# Reshaping a nanobody against an NTF2 family protein

The target is a nuclear transport factor 2 (NTF2) family protein from Pseudoalteromonas xiamenensis. The site in question is rich in aromatic side chains, interspersed with charged ones.

Target sequence: MKRFLGLILVMLCTSVSANDSLQSTVDAYFSTYAKRTDFETFMAFYAEEATLKDVVYGYVAKNKAQIASFFDWSSGQFSTLDSQPTLTITQQMINQHSVVTKGTFNVFSFNGKTMGPWEFVIWQEFNASGKIVLQEDWINYTPKKIMVGE

Starting nanobody: QVQLVESGGGLVQAGGSLRLSCAASGADFDLYIMTWFRQAPGKEREFVAAVLQSERDTTYLPSVKGRFTISRDNAKNTVYLQMSSLKPEDTAVYYCGGQKLSRFAPLEGPLYWGQGTQVTVSS

The two are predicted to dock like this:
């Protein structure tokens, strides 16, 4: 009878594969991003020396502080239609330290202007500590920006 | 927020050259798209050139391409417009502009302007 007080063993594997741990990290990243309510937790996914490139606009944030300035969820009035999440993921692939995520930024309003939906592909490279060190965002903006002589 | 001050305008003969400068102050200059616009009397403001964070990513009004070169020096917080082969139709007040990119407002952020510098090209 007294043997049921024996440890419920924590068979919680400390031997989770790198892909399983990385999967959990990237799920948390996109869940945080989709909720868009906890900016501190969102930024904690980035290494201090991380870089982020917006491929369509050619913008490069060269460190975590610049990435924070680029995202700044406190700036402006943001909302989604019908309280939808900020984004929905449709496909994701993980190979070693690389993650590629395909999805859509759902229709949203920013400062009274309706924009989206924006299809995306986001490429992320992670370091051994599970932090993002490189991110490239391929976003199909609608309307598409025009950089030529406009 | 950034403050912008243009300089280097003046009177020049057709075919001549002029270099405009735009001194920026404020945080995060290298997070801004930098732009030159011009406005002739009684005309609408016209886009001239833009340079992204990368000094190599530039865009020009077709009528100035090959004659004007935009550049930036992020260490000096300065943007330049090198103008050559100037024509009387280039006569305008030239304004330096800056707009910071952000994730959900890529071209919807505040646009900051300098006070402008006059360029006059005589025939």
């Amino acid at each position: 009878m007294k043997r049921f007080l024996g440890l419920i063993l924590v068979m919680l594997c400390t031997s989770v594969s790198a892909n399983d741990s990385l999967q959990s990290t990237v799920d948390a990243y996109f869940s945080t991003y989709a909720k868009r309510t906890d900016f501190e937790t969102f930024m904690a996914f980035y290494a201090e020396e991380a870089t982020l490139k917006d491929v369509v606009y050619g913008y490069v944030a060269k460190n975590k502080a610049q990435i924070a300035s680029f995202f700044d969820w406190s700036s402006g009035q943001f909302s989604t239609l019908d309280s939808q999440p900020t984004l929905t993921i449709t496909q994701q692939m993980i190979n070693q330290h690389s993650v590629v995520t395909k999805g859509t930024f759902n229709v949203f309003s920013f400062n009274g202007k309706t924009m989206g939906p924006w299809e995306f592909v986001i490429w992320q490279e992670f370091n051994a500590s599970g932090k993002i060190v490189l991110q490239e965002d391929w976003i199909n903006y609608t309307p598409k920006k025009i950089m030529v002589g406009e | 927020q950034v403050q912008l001050v243009e300089s280097g305008g003046g009177l020049v003969q057709a075919g001549g050259s002029l270099r405009l400068s735009c001194a920026a102050s404020g945080a995060d200059f290298d997070l801004y798209i930098m732009t030159w616009f011009r406005q002739a009397p009684g005309k609408e403001r016209e886009f001239v050139a833009a340079v992204l964070q990368s000094e190599r990513d530039t865009t020009y009004l077709p009528s100035v391409k090959g004659r004007f070169t935009i550049s930036r020096d992020n260490a000096k917080n300065t943007v330049y417009l090198q103008m050559s082969s100037l024509k009387p139709e280039d006569t305008a007040v030239y304004y330096c502009g800056g707009q910071k990119l952000s994730r959900f407002a890529p071209l919807e952020g505040p646009l900051y302007w300098g006070q402008g510098t006059q360029v006059t090209v005589s025939s």

Numbering runs sequentially along each chain, with no antibody scheme applied. Every structure and every effect on binding here comes from computation rather than experiment.

## Aspartate 30 to methionine, arginine 103 to methionine, phenylalanine 104 to leucine

Q: What is your best estimate: do these substitutions strengthen, weaken or preserve binding?

A: They weaken it, by this prediction. Met103 cannot form arginine's salt bridges to target Asp54 and Asp137, Leu104 reaches less of the target's aromatic pocket, and Met30 loses the hydrogen bond to target Gln66. Any of these losses could matter. The starting design remains the running best.

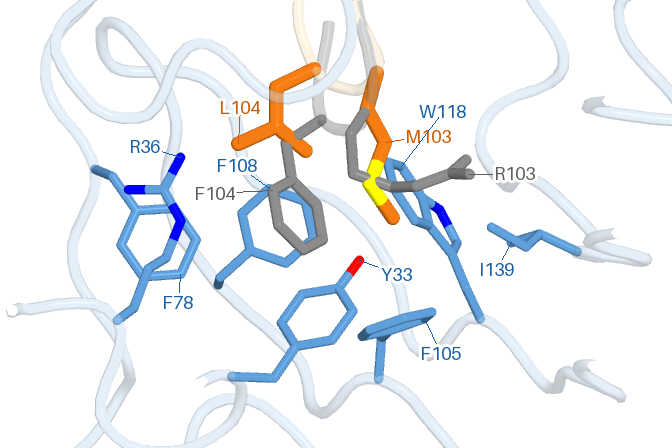
Arginine 103 to methionine and phenylalanine 104 to leucine near target Tyr33, Phe78 and Trp118, with old side chains gray, new ones orange and the target blue. Throughout, dashed lines are the polar contacts of just the one model drawn; the description keeps to bonds found in a majority of the models.

## Serine 54 to valine

Q: Would this CDR2 substitution tighten or loosen the grip on the target?

A: Tighten it, in the model. Neither side chain holds a steady target contact, so the effect may be indirect. In CDR3, Phe104 and Pro106 gain contact with target Phe110, while Pro106 leaves target Tyr57, Trp118 and Tyr141. This mutant becomes the running best.

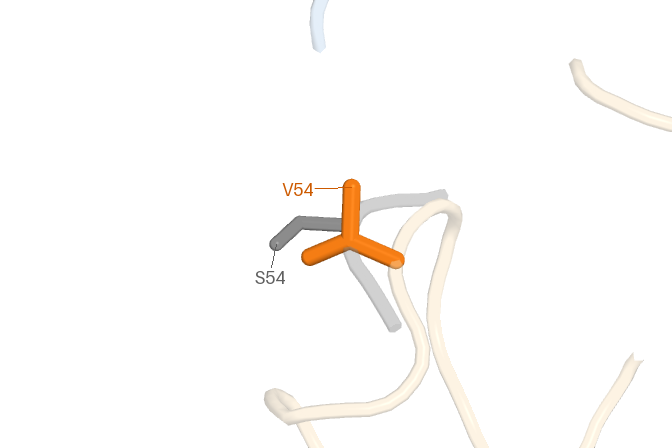
Serine 54 to valine, with no target residue close enough to draw.

## Aspartate 30 to asparagine, leucine 31 to phenylalanine, leucine 111 to phenylalanine

Q: Does this mutant bind more tightly than the running best?

A: No, it is predicted to bind less tightly. Neutral Asn30 gives up a salt bridge to target Lys62 and a hydrogen bond to target Gln66, and the larger Phe31 finds no new partners. Phe111 adds packing on target Val148 and Gly149, apparently without compensating. The set is dropped.

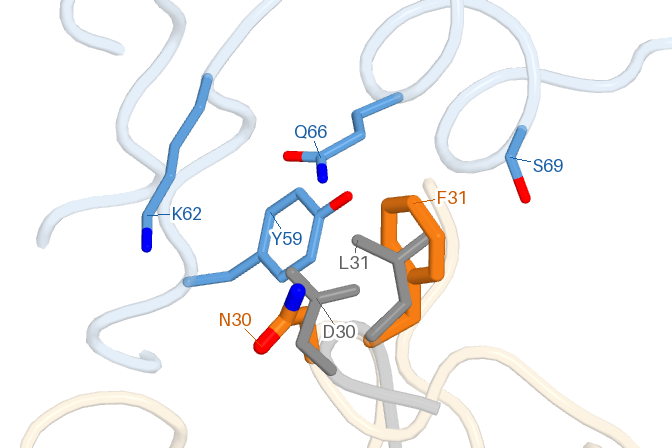
Leucine 31 to phenylalanine and aspartate 30 to asparagine near target Tyr59, Lys62 and Gln66.

## Leucine 52 to threonine

Q: By your estimate, does this substitution strengthen, weaken or preserve binding?

A: It weakens predicted binding. Both side chains only graze target Tyr57, so the contacts offer no explanation. Leu52 stays.

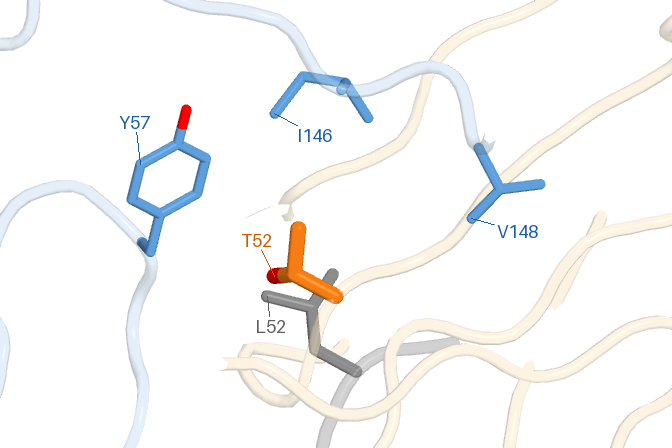
Leucine 52 to threonine near target Tyr57, Ile146 and Val148.

## Leucine 101 to phenylalanine, arginine 103 to methionine, phenylalanine 104 to methionine

Q: Would these substitutions tighten or loosen the grip?

A: Loosen it, as computed. Phe101 extends its packing from target Tyr59 to Tyr57 and Phe70. However, Met103 forfeits the salt bridges, and Met104 loses target Tyr33, Thr86, Phe105 and Trp118. Flexible nonpolar chains seem poor replacements for a charge and a flat ring. None is kept.

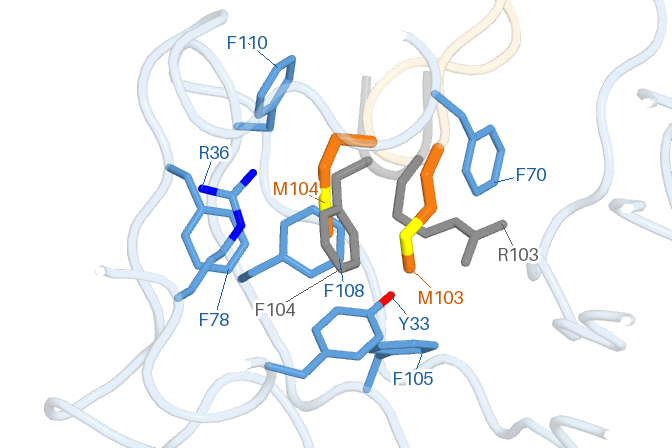
Arginine 103 and phenylalanine 104, each to methionine, near target Tyr33, Phe70 and Phe108.

## Glutamine 53 to arginine, phenylalanine 104 to glutamate, proline 106 to valine

Q: Does this mutant hold the target more tightly than the running best?

A: No, less tightly, by prediction. Glu104 forms a salt bridge with target Arg36 but abandons most of the aromatic packing. Arg53 trades a hydrogen bond to the backbone of target Val60 for likely repulsion from target Lys62. Val106 moves from target Phe110, Lys113 and Met115 to Tyr57. All three are discarded.

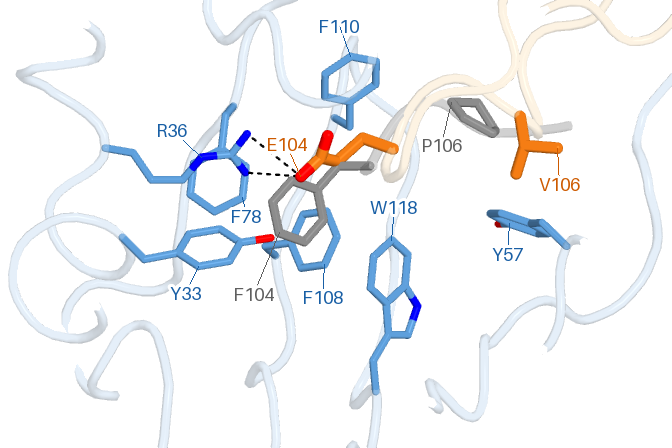
Phenylalanine 104 to glutamate and proline 106 to valine near target Arg36, Tyr57 and Phe110.

## Leucine 52 to isoleucine, glutamine 99 to serine, phenylalanine 104 to tryptophan

Q: What would you estimate here: stronger, weaker or preserved binding?

A: Roughly preserved, by this prediction. Trp104 keeps most of phenylalanine's partners, adds target Arg36 and Trp73, and hydrogen bonds to the backbone of target Phe71. Positions 52 and 99 have little contact before or after. The pocket seems to accommodate a larger ring, but the running best stands.

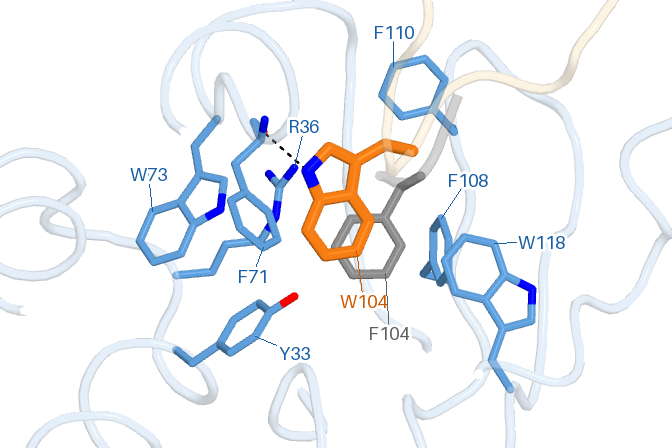
Phenylalanine 104 to tryptophan among target Arg36, Phe71, Trp73 and Trp118.

## Aspartate 30 to asparagine, threonine 59 to leucine, glutamate 108 to methionine

Q: Would this combination tighten or loosen the grip?

A: Loosen it greatly, in the model. Met108 packs on target Phe110, Lys113 and Met115 but loses the salt bridge to that lysine. Asn30 loses the bridge to target Lys62, and Leu59 leaves target Gly149. Shedding both charge pairs may explain the large drop. Nothing carries forward.

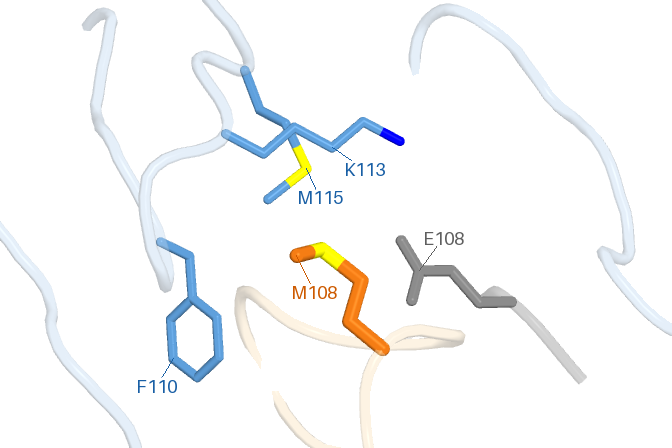
Glutamate 108 to methionine near target Phe110, Lys113 and Met115, with the old binder laid onto the new pose.

## Isoleucine 33 to leucine, serine 102 to lysine, leucine 107 to glycine

Q: Does this mutant bind more tightly than the running best?

A: No, weaker binding is expected. Leu33 gains packing on target Ile146, Met147 and Val148, and Lys102 hydrogen bonds to target Ser75. Gly107, however, has no side chain to rest on target Tyr57 and Ile146, and may make the loop more flexible. The set is dropped.

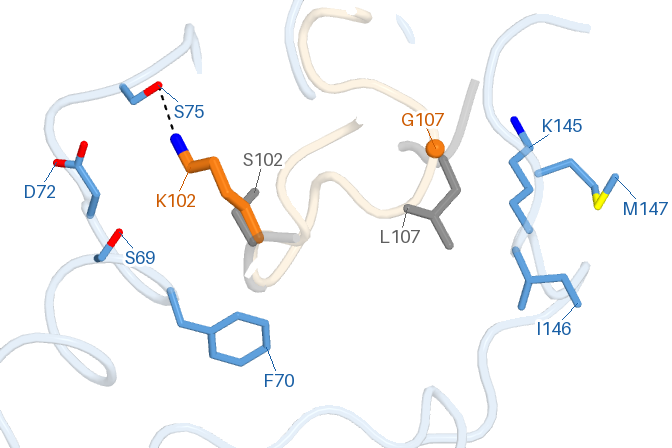
Serine 102 to lysine and leucine 107 to glycine near target Ser75, Ile146 and Met147.

## Aspartate 30 to asparagine, isoleucine 33 to glycine, leucine 111 to phenylalanine

Q: By your estimate, do these substitutions strengthen, weaken or preserve binding?

A: They strengthen it, by this prediction. Asn30 exchanges aspartate's polar contacts for packing on target Tyr59, Phe111 lies on target Met147 and Gly149, and Gly33 just brushes that methionine. Asn30 and Phe111 fared worse alongside Phe31, so context matters; perhaps glycine leaves room for the loops to settle. All three enter the running best.

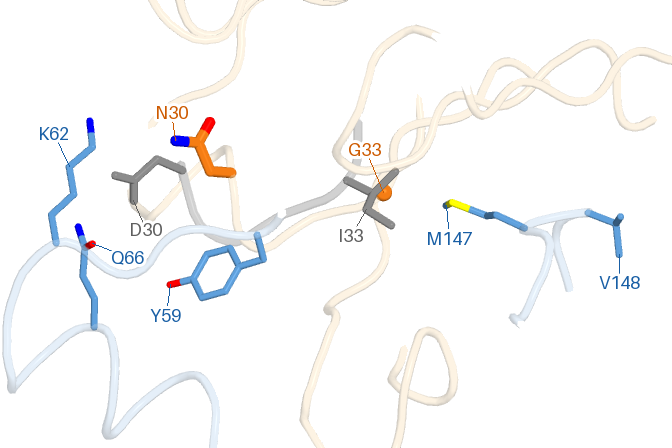
Aspartate 30 to asparagine and isoleucine 33 to glycine near target Tyr59, Gln66 and Met147.

## Glutamine 53 to tyrosine, valine 54 to lysine, glycine 97 to glutamine

Q: Would these substitutions tighten or loosen the grip?

A: Loosen it, as computed. Tyr53 packs on target Tyr57 instead of Tyr59, while binder Leu52 loses its contact with that Tyr57. Lys54 meets target Gly58 as valine does, and Gln97 makes only glancing contacts. The added bulk may displace useful neighbors. None is retained.

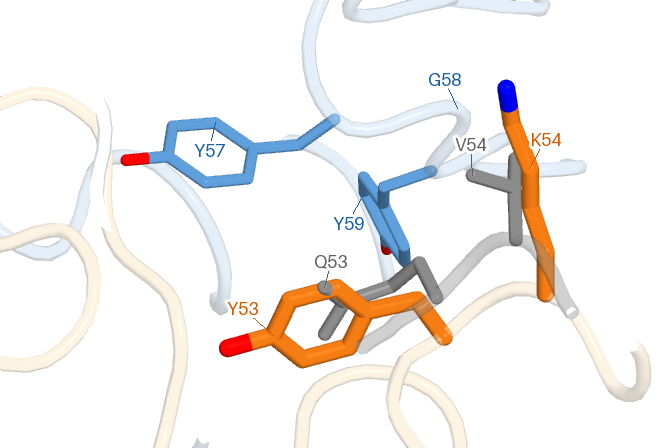
Glutamine 53 to tyrosine and valine 54 to lysine near target Tyr57, Gly58 and Tyr59.

## Phenylalanine 29 to serine, leucine 52 to threonine, arginine 56 to serine

Q: Does this mutant bind more tightly than the running best?

A: Yes, more tightly, by prediction. Thr52 packs on target Met147, whereas leucine rests on target Tyr57. Positions 29 and 56 make no steady contact either way, yet binder Asn30 gains hydrogen bonds to target Tyr59 and the backbone of Val60. Since Thr52 alone hurt an earlier design, the benefit may depend on its companions or the changed background. This becomes the running best.

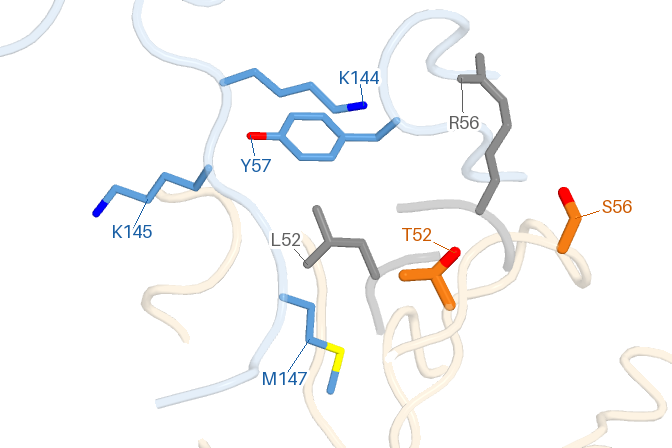
Leucine 52 to threonine and arginine 56 to serine near target Tyr57, Lys145 and Met147.

## Threonine 52 to serine

Q: What is your estimate: does this substitution strengthen, weaken or preserve binding?

A: It roughly preserves predicted binding. Serine still packs on target Met147, suggesting that threonine's extra methyl group contributes little. Thr52 stays.

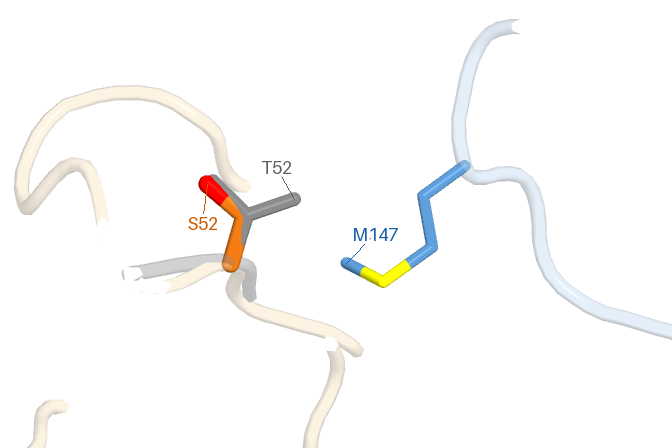
Threonine 52 to serine beside target Met147.

## Asparagine 30 to aspartate

Q: Would restoring the starting residue tighten or loosen the grip?

A: Loosen it, in the model. Asp30 keeps the hydrogen bond to target Tyr59 but loses those to target Gln66 and the Val60 backbone, without regaining the Lys62 salt bridge. An amide can both donate and accept hydrogen bonds, whereas a carboxylate only accepts, which probably favors asparagine in this arrangement. Asn30 stays.

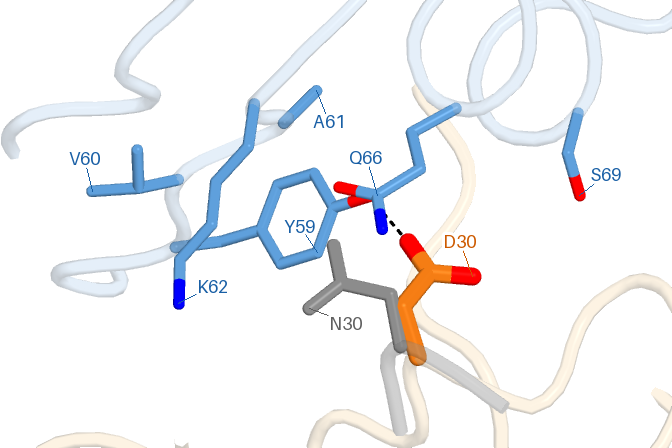
Asparagine 30 to aspartate near target Tyr59, Val60, Lys62 and Gln66.

## Glycine 33 to phenylalanine, leucine 101 to isoleucine, proline 106 to leucine

Q: Does this mutant bind more tightly than the running best?

A: No, it is expected to bind less tightly. Ile101 and Leu106 keep their predecessors' partners. Phe33 packs on target Met147 and Val148, while binder Leu107 loses that methionine. The contacts explain little, though crowding or the loss of proline's rigidity could contribute. The set is dropped.

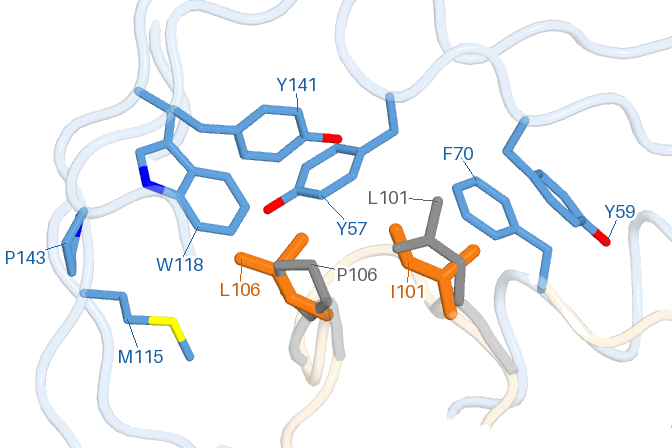
Proline 106 to leucine and leucine 101 to isoleucine near target Tyr57, Phe70 and Trp118.

## Leucine 101 to glycine, arginine 103 to serine, phenylalanine 104 to tryptophan

Q: By your estimate, do these substitutions strengthen, weaken or preserve binding?

A: They weaken it greatly, by this prediction. Gly101 surrenders the packing on target Tyr57, Tyr59 and Phe70. Ser103 keeps the backbone hydrogen bond to target Phe70 but loses both salt bridges. Trp104 now reaches only target Phe78 and Phe108. Since tryptophan was tolerated earlier, its shortened neighbors are the likelier cause. None is kept.

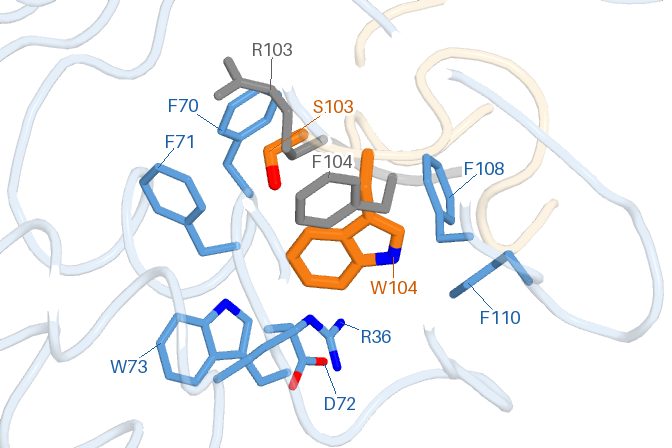
Phenylalanine 104 to tryptophan and arginine 103 to serine near target Phe70, Phe71 and Phe108.

## The resulting design

The overall best carries Ser29, Asn30, Gly33, Thr52, Val54, Ser56 and Phe111. Its predicted binding is far better than the starting design's, and its interface is modelled with confidence.

Final sequence: QVQLVESGGGLVQAGGSLRLSCAASGADSNLYGMTWFRQAPGKEREFVAAVTQVESDTTYLPSVKGRFTISRDNAKNTVYLQMSSLKPEDTAVYYCGGQKLSRFAPLEGPFYWGQGTQVTVSS

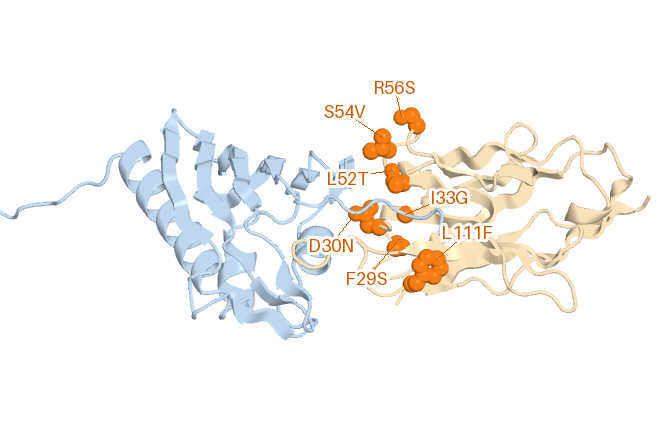
The final complex, with the target pale blue, the binder pale orange and changed side chains as orange spheres.

## What this target wants

The predictions favor keeping the core of CDR3: arginine at binder position 103 for target Asp54 and Asp137, an aromatic ring at 104 for the pocket around target Phe78 and Phe108, and glutamate at 108 for target Lys113 and Lys145. Leu101, Pro106 and Leu107 supply the surrounding nonpolar packing. These preferences are inferred from mutants carrying several substitutions.

Single substitutions favor valine over serine at binder position 54 and, in the final setting, asparagine over aspartate at 30, facing target Tyr59, Val60 and Gln66. There, position 52 takes threonine or serine against target Met147.

The predictions argue against trading salt bridges for nonpolar contact, putting glycine in place of the packing leucines, or bringing a positive charge near target Lys62. Extra bulk in CDR1 and CDR2 also calls for caution, since new contacts often accompany weaker predicted binding.